# Designing a minibinder for a DUF1795 domain-containing protein

The target is a DUF1795 domain-containing protein from Morganellaceae.

Target sequence: MITESRCVFSEGSVTLPDGYKEQTVNILISPTGNAVNISRDDKPADETFDDYVARQKQLLQRSLKDWQLLEEKPSVLGLDGIHGYLISSRYRPNKKQQVYQIQAVYPFSDTQTLIFTMSSPNAFNDKQWAWMNTLLLSFQPRG

Starting binder sequence: MTKEELKAVLRVLAQFVSPENREVVEEMIEKVDPENKMYLSILLQFMLEDKSFREGLEKMLSQ

All structures and binding effects described here are computed predictions, not measurements.

## Step 1: M38->R

What happens when the starting design, the first template, takes M38->R in helix 3?

It underperforms in silico. Methionine rests against target Q56, L60, Q103, V105 and I115, whereas the arginine variant cannot be placed reliably. A charge is probably costly among these largely nonpolar neighbors.

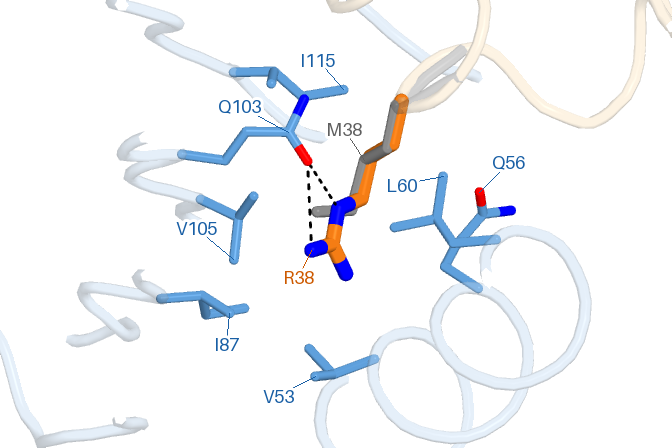
M38->R, with the old side chain gray, the new one orange and target residues, including L60, V105 and I115, blue. Here and below, any dashes link polar atoms that lie close in one sampled model; the description keeps to bonds found in a majority of the models.

## Step 2: E49->T

How does E49->T, farther along helix 3, fare?

It is predicted to be tolerated, without gain, so the template stands. Glutamate only grazes target A35 and S119, and threonine makes no lasting contact. Binder R54 loses its hydrogen bond to the target's G33 backbone, apparently at little cost.

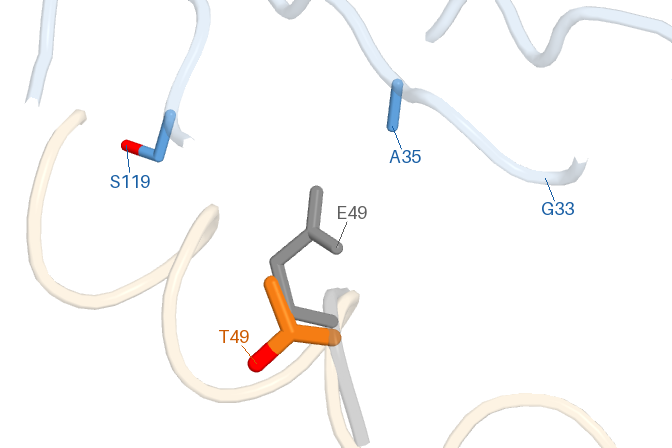
E49->T beside target G33, A35 and S119.

## Step 3: Y39->G

What does Y39->G, which removes an aromatic ring from helix 3, do?

The calculation favors it, and it becomes the template. Tyrosine lies against target S63 and L64, while glycine just brushes target L60. Binder I42 loses touch with L60, but the binder's loop gains: E35 forms a salt bridge with target R55, and N36 meets target L60 and hydrogen-bonds to S63. Removing the ring may let the loop settle closer.

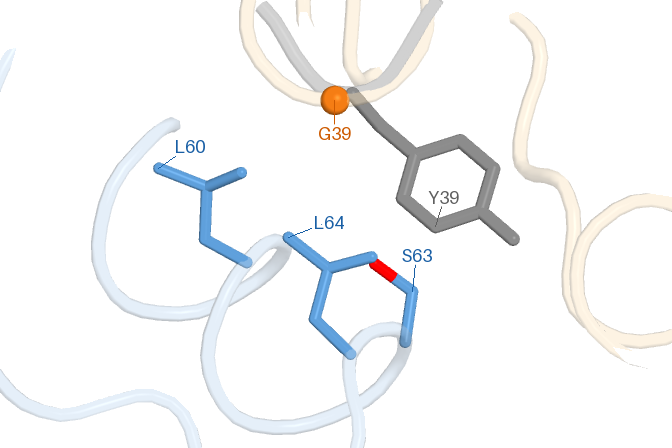
Y39->G with target L60, S63 and L64.

## Step 4: M38->W

How does the bulkier side chain of M38->W compare?

It is expected to reduce affinity. Tryptophan keeps the backbone hydrogen bonds to target Q56 and Q103, reaches target V53 and I87, and hydrogen-bonds to target Y52, while binder N36 loses target L60. Despite the added contacts, a rigid ring may fit this pocket less comfortably than flexible methionine.

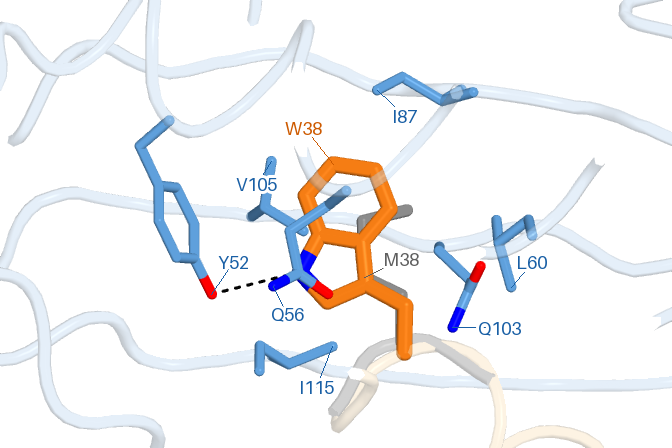
M38->W among target Y52, Q56, L60 and I87.

## Step 5: L44->K + Q45->H

What follows from L44->K + Q45->H in the middle of helix 3?

The pair is predicted to be severely damaging. In the template, both residues touch target N37, and Q45 hydrogen-bonds to its side chain and to the target backbone at A35 and N37. The variant has no dependable bound model. Disruption of that network is plausible, but neither change can be singled out.

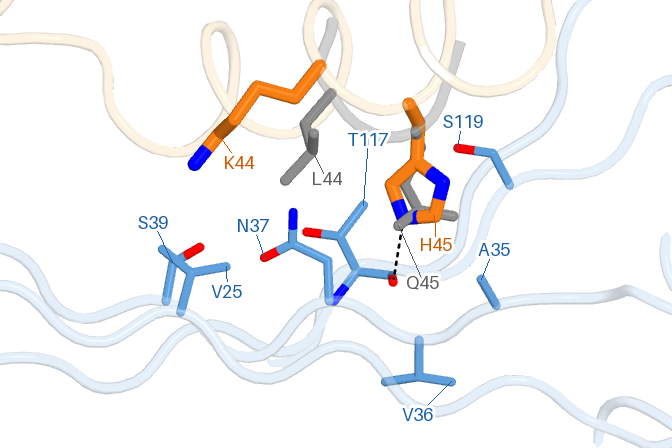
L44->K + Q45->H near target A35, N37 and T117.

## Step 6: N36->V + I42->T + Q45->A

What if the loop takes N36->V while helix 3 takes I42->T + Q45->A?

The calculation disfavors the combination. Valine still touches target L59 but cannot keep asparagine's hydrogen bond to target S63, and alanine gives up glutamine's bonds to target A35 and N37. Threonine adds hydrogen bonds to target Q101 and Q103, seemingly too little compensation.

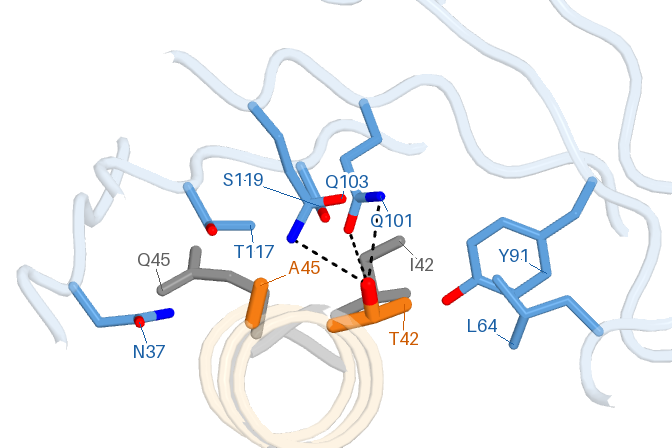
I42->T + Q45->A with target N37, Y91, Q101 and Q103.

## Step 7: E27->W + Q45->D + E49->H

How does E27->W + Q45->D + E49->H, spanning helices 2 and 3, perform?

It underperforms in silico by a wide margin. Tryptophan meets target K65, and both aspartate and histidine hydrogen-bond to target S119. However, position 45 loses its bonds to the target backbone at A35 and N37, and binder F46 leaves target P93. Burying aspartate's charge may hurt, though the contacts do not explain so large a drop.

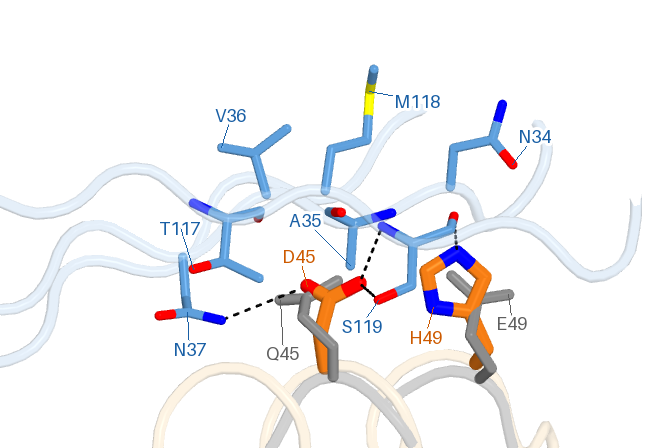
Q45->D + E49->H beside target N34, A35, N37 and S119.

## Step 8: M38->I + L48->F

What comes of exchanging hydrophobic residues in helix 3 through M38->I + L48->F?

This is predicted to destabilize the complex greatly. In the template, methionine occupies the pocket around target L60 and I115, and leucine leans on target I27. No trustworthy arrangement emerges for the variant, so isoleucine's branching and phenylalanine's bulk both remain possible causes.

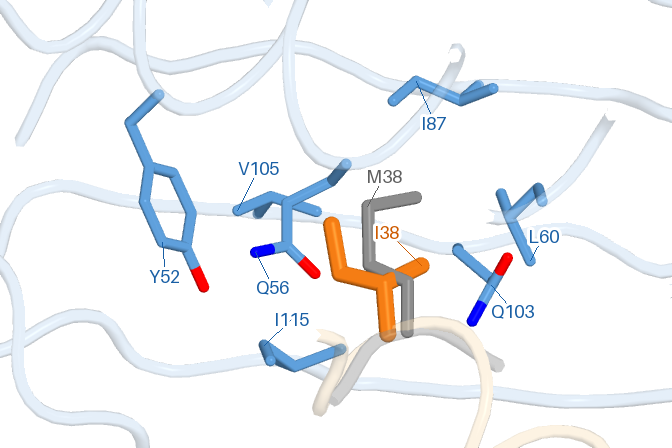
M38->I among target L60, Q103, V105 and I115.

## Step 9: N36->D + E49->N

What is the effect of N36->D + E49->N, which moves a negative charge from helix 3 to the loop?

It is disfavored by the calculation. Aspartate retains contact with target L59 and the hydrogen bond to target S63, but loses target L60. Position 49 stays marginal to the interface. The loop may prefer a neutral residue here, although the pair cannot establish that.

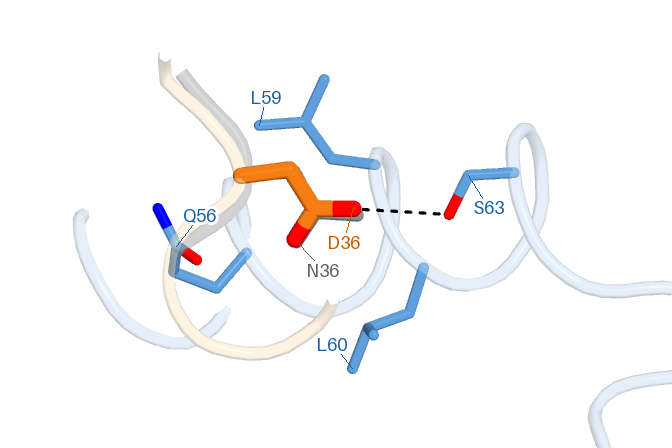
N36->D with target Q56, L59, L60 and S63.

## Step 10: I42->A

How does the template respond to I42->A, a shorter side chain in helix 3?

The change is neutral in silico and is not kept. Isoleucine touches target L64, Y91, Q101 and Q103, while alanine reaches only L64. Although well surrounded, this position seems not to need its bulk.

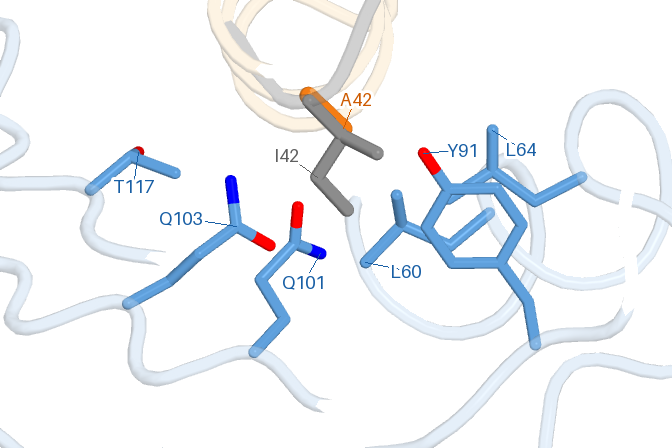
I42->A facing target L64, Y91, Q101 and Q103.

## Step 11: Q45->N + E49->M

What about Q45->N + E49->M, on successive turns of helix 3?

The pair is expected to enhance affinity and enters the template. Asparagine keeps a hydrogen bond to target N37 and trades glutamine's bonds with the target backbone for new ones to target S119 and the T117 backbone. Methionine lies against target V99, S119 and P121, where glutamate hardly engages. Both polar fit and nonpolar coverage may contribute.

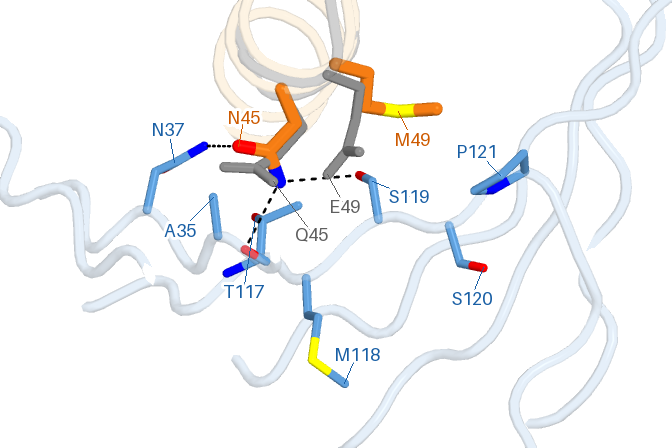
Q45->N + E49->M near target N37, T117, S119 and P121.

## Step 12: M38->T + I42->D

How do the more polar side chains of M38->T + I42->D fare in helix 3?

They are strongly disfavored by the calculation. The original residues cover a surface including target L60, L64, Y91 and I115, and the variant finds no convincing placement. A short polar group and a charge probably suit that surface poorly, though their shares are unknown.

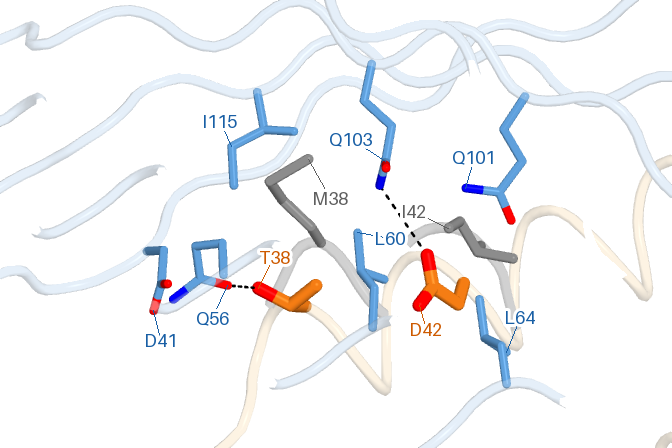
M38->T + I42->D among target L60, L64, Q103 and I115.

## Step 13: N45->L

What happens when N45->L replaces an amide with a similarly sized hydrocarbon?

It is predicted to destabilize the complex. Leucine touches target A35, N37, T117, M118 and S119, but cannot make asparagine's side-chain hydrogen bonds. Binder S41 and L44 also lose their contacts with target N37. Covering these polar strands without bonding to them is the likely cost.

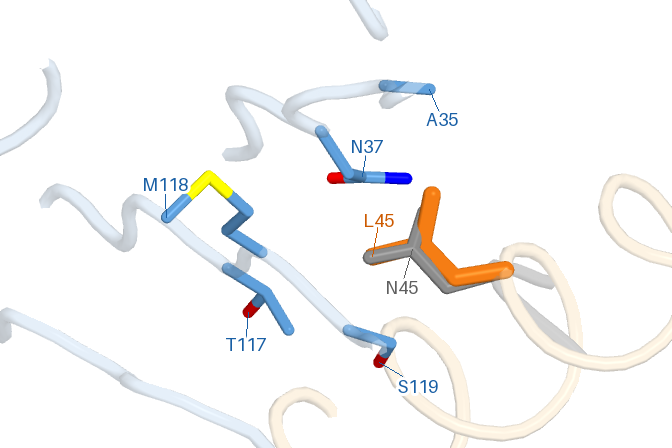
N45->L against target N37, T117, M118 and S119.

## Step 14: G39->Y + I42->A + M49->N

Where does G39->Y + I42->A + M49->N, all in helix 3, leave the design?

It is about level in silico, and the template stays. Tyrosine regains target S63 and L64, while binder E35 loses its salt bridge to target R55. Alanine again reaches only target L64, and asparagine swaps methionine's packing for hydrogen bonds to target S119. Gains and losses may cancel.

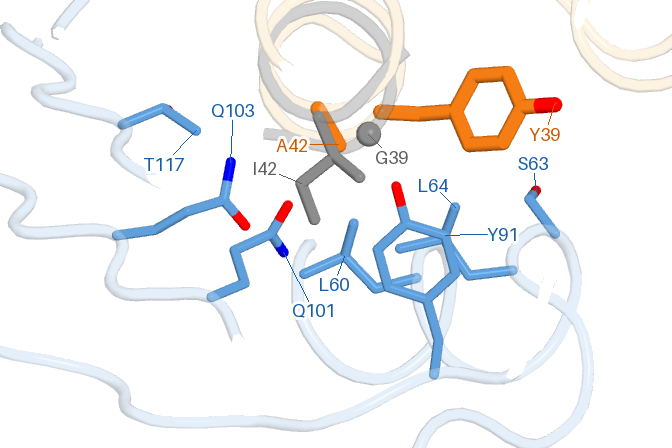
G39->Y + I42->A with target S63, L64 and Y91.

## Step 15: F46->Y

What does the hydroxyl added by F46->Y do in helix 3?

It is predicted to be tolerated, with no clear benefit, so the template is unchanged. Either ring sits against target P93, Q97 and V99. Tyrosine adds a hydrogen bond to Q97, which may merely replace bonds to water.

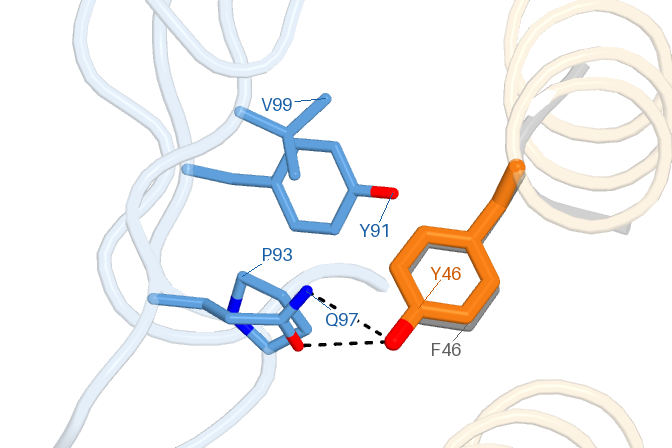
F46->Y beside target P93, Q97 and V99.

## Step 16: N36->G + K37->R + F46->Y

How does N36->G + K37->R + F46->Y, across the loop and helix 3, compare?

It is predicted to be advantageous and becomes the template. Glycine gives up asparagine's hydrogen bonds to target L59 and S63, while binder D33 now meets L59. Arginine keeps lysine's bonds to target Q23 and Q56 and adds one to the target's R40 backbone. Tyrosine again bonds to target Q97. Since F46->Y alone is neutral, the gain probably involves the other changes, perhaps through a more flexible loop.

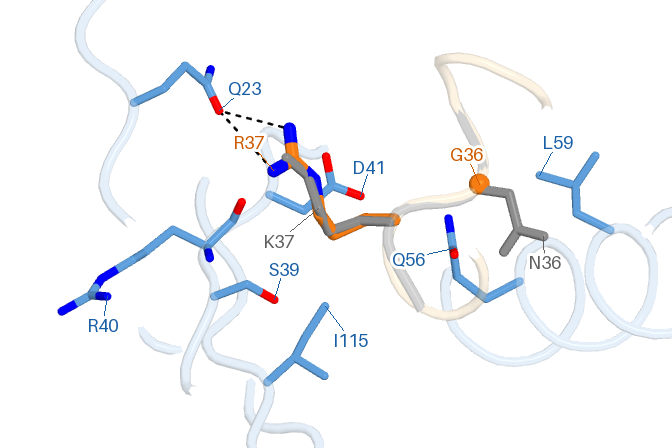
N36->G + K37->R near target Q23, R40, Q56 and L59.

## The resulting design

The best design is the template from step 16, carrying N36->G + K37->R + Y39->G + Q45->N + F46->Y + E49->M. It far outperforms the start in silico, and its interface is modelled with confidence.

Final binder sequence: MTKEELKAVLRVLAQFVSPENREVVEEMIEKVDPEGRMGLSILLNYMLMDKSFREGLEKMLSQ

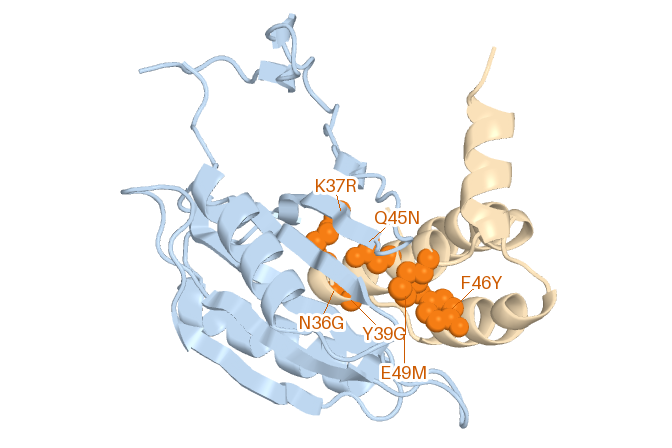
The final complex, with the target pale blue, the binder pale orange and side chains that differ from the start as orange spheres.

## What does this target want from a binder?

The predictions favor an interface carried by binder helix 3, especially positions 38 and 45. At 38 they favor flexible, nonpolar methionine against target L60 and I115. Arginine and tryptophan each underperform, as do pairs containing isoleucine or threonine. At 45 they favor a neutral amide that hydrogen-bonds to the target's strands around N37, with asparagine doing best alongside binder M49. Leucine at 45 is disfavored, as are combinations placing histidine, alanine or aspartate there.

Near the binder's loop, the calculations favor glycine at 39, with E35 reaching target R55. They also favor glycine at 36, arginine at 37 and tyrosine at 46 as a group. Position 42 accepts isoleucine or alanine, while polar replacements appear only in disfavored combinations.

Above all, the predictions argue against putting charge in the nonpolar pocket, covering the polar strands without hydrogen bonds, and assuming that added contacts mean a better design.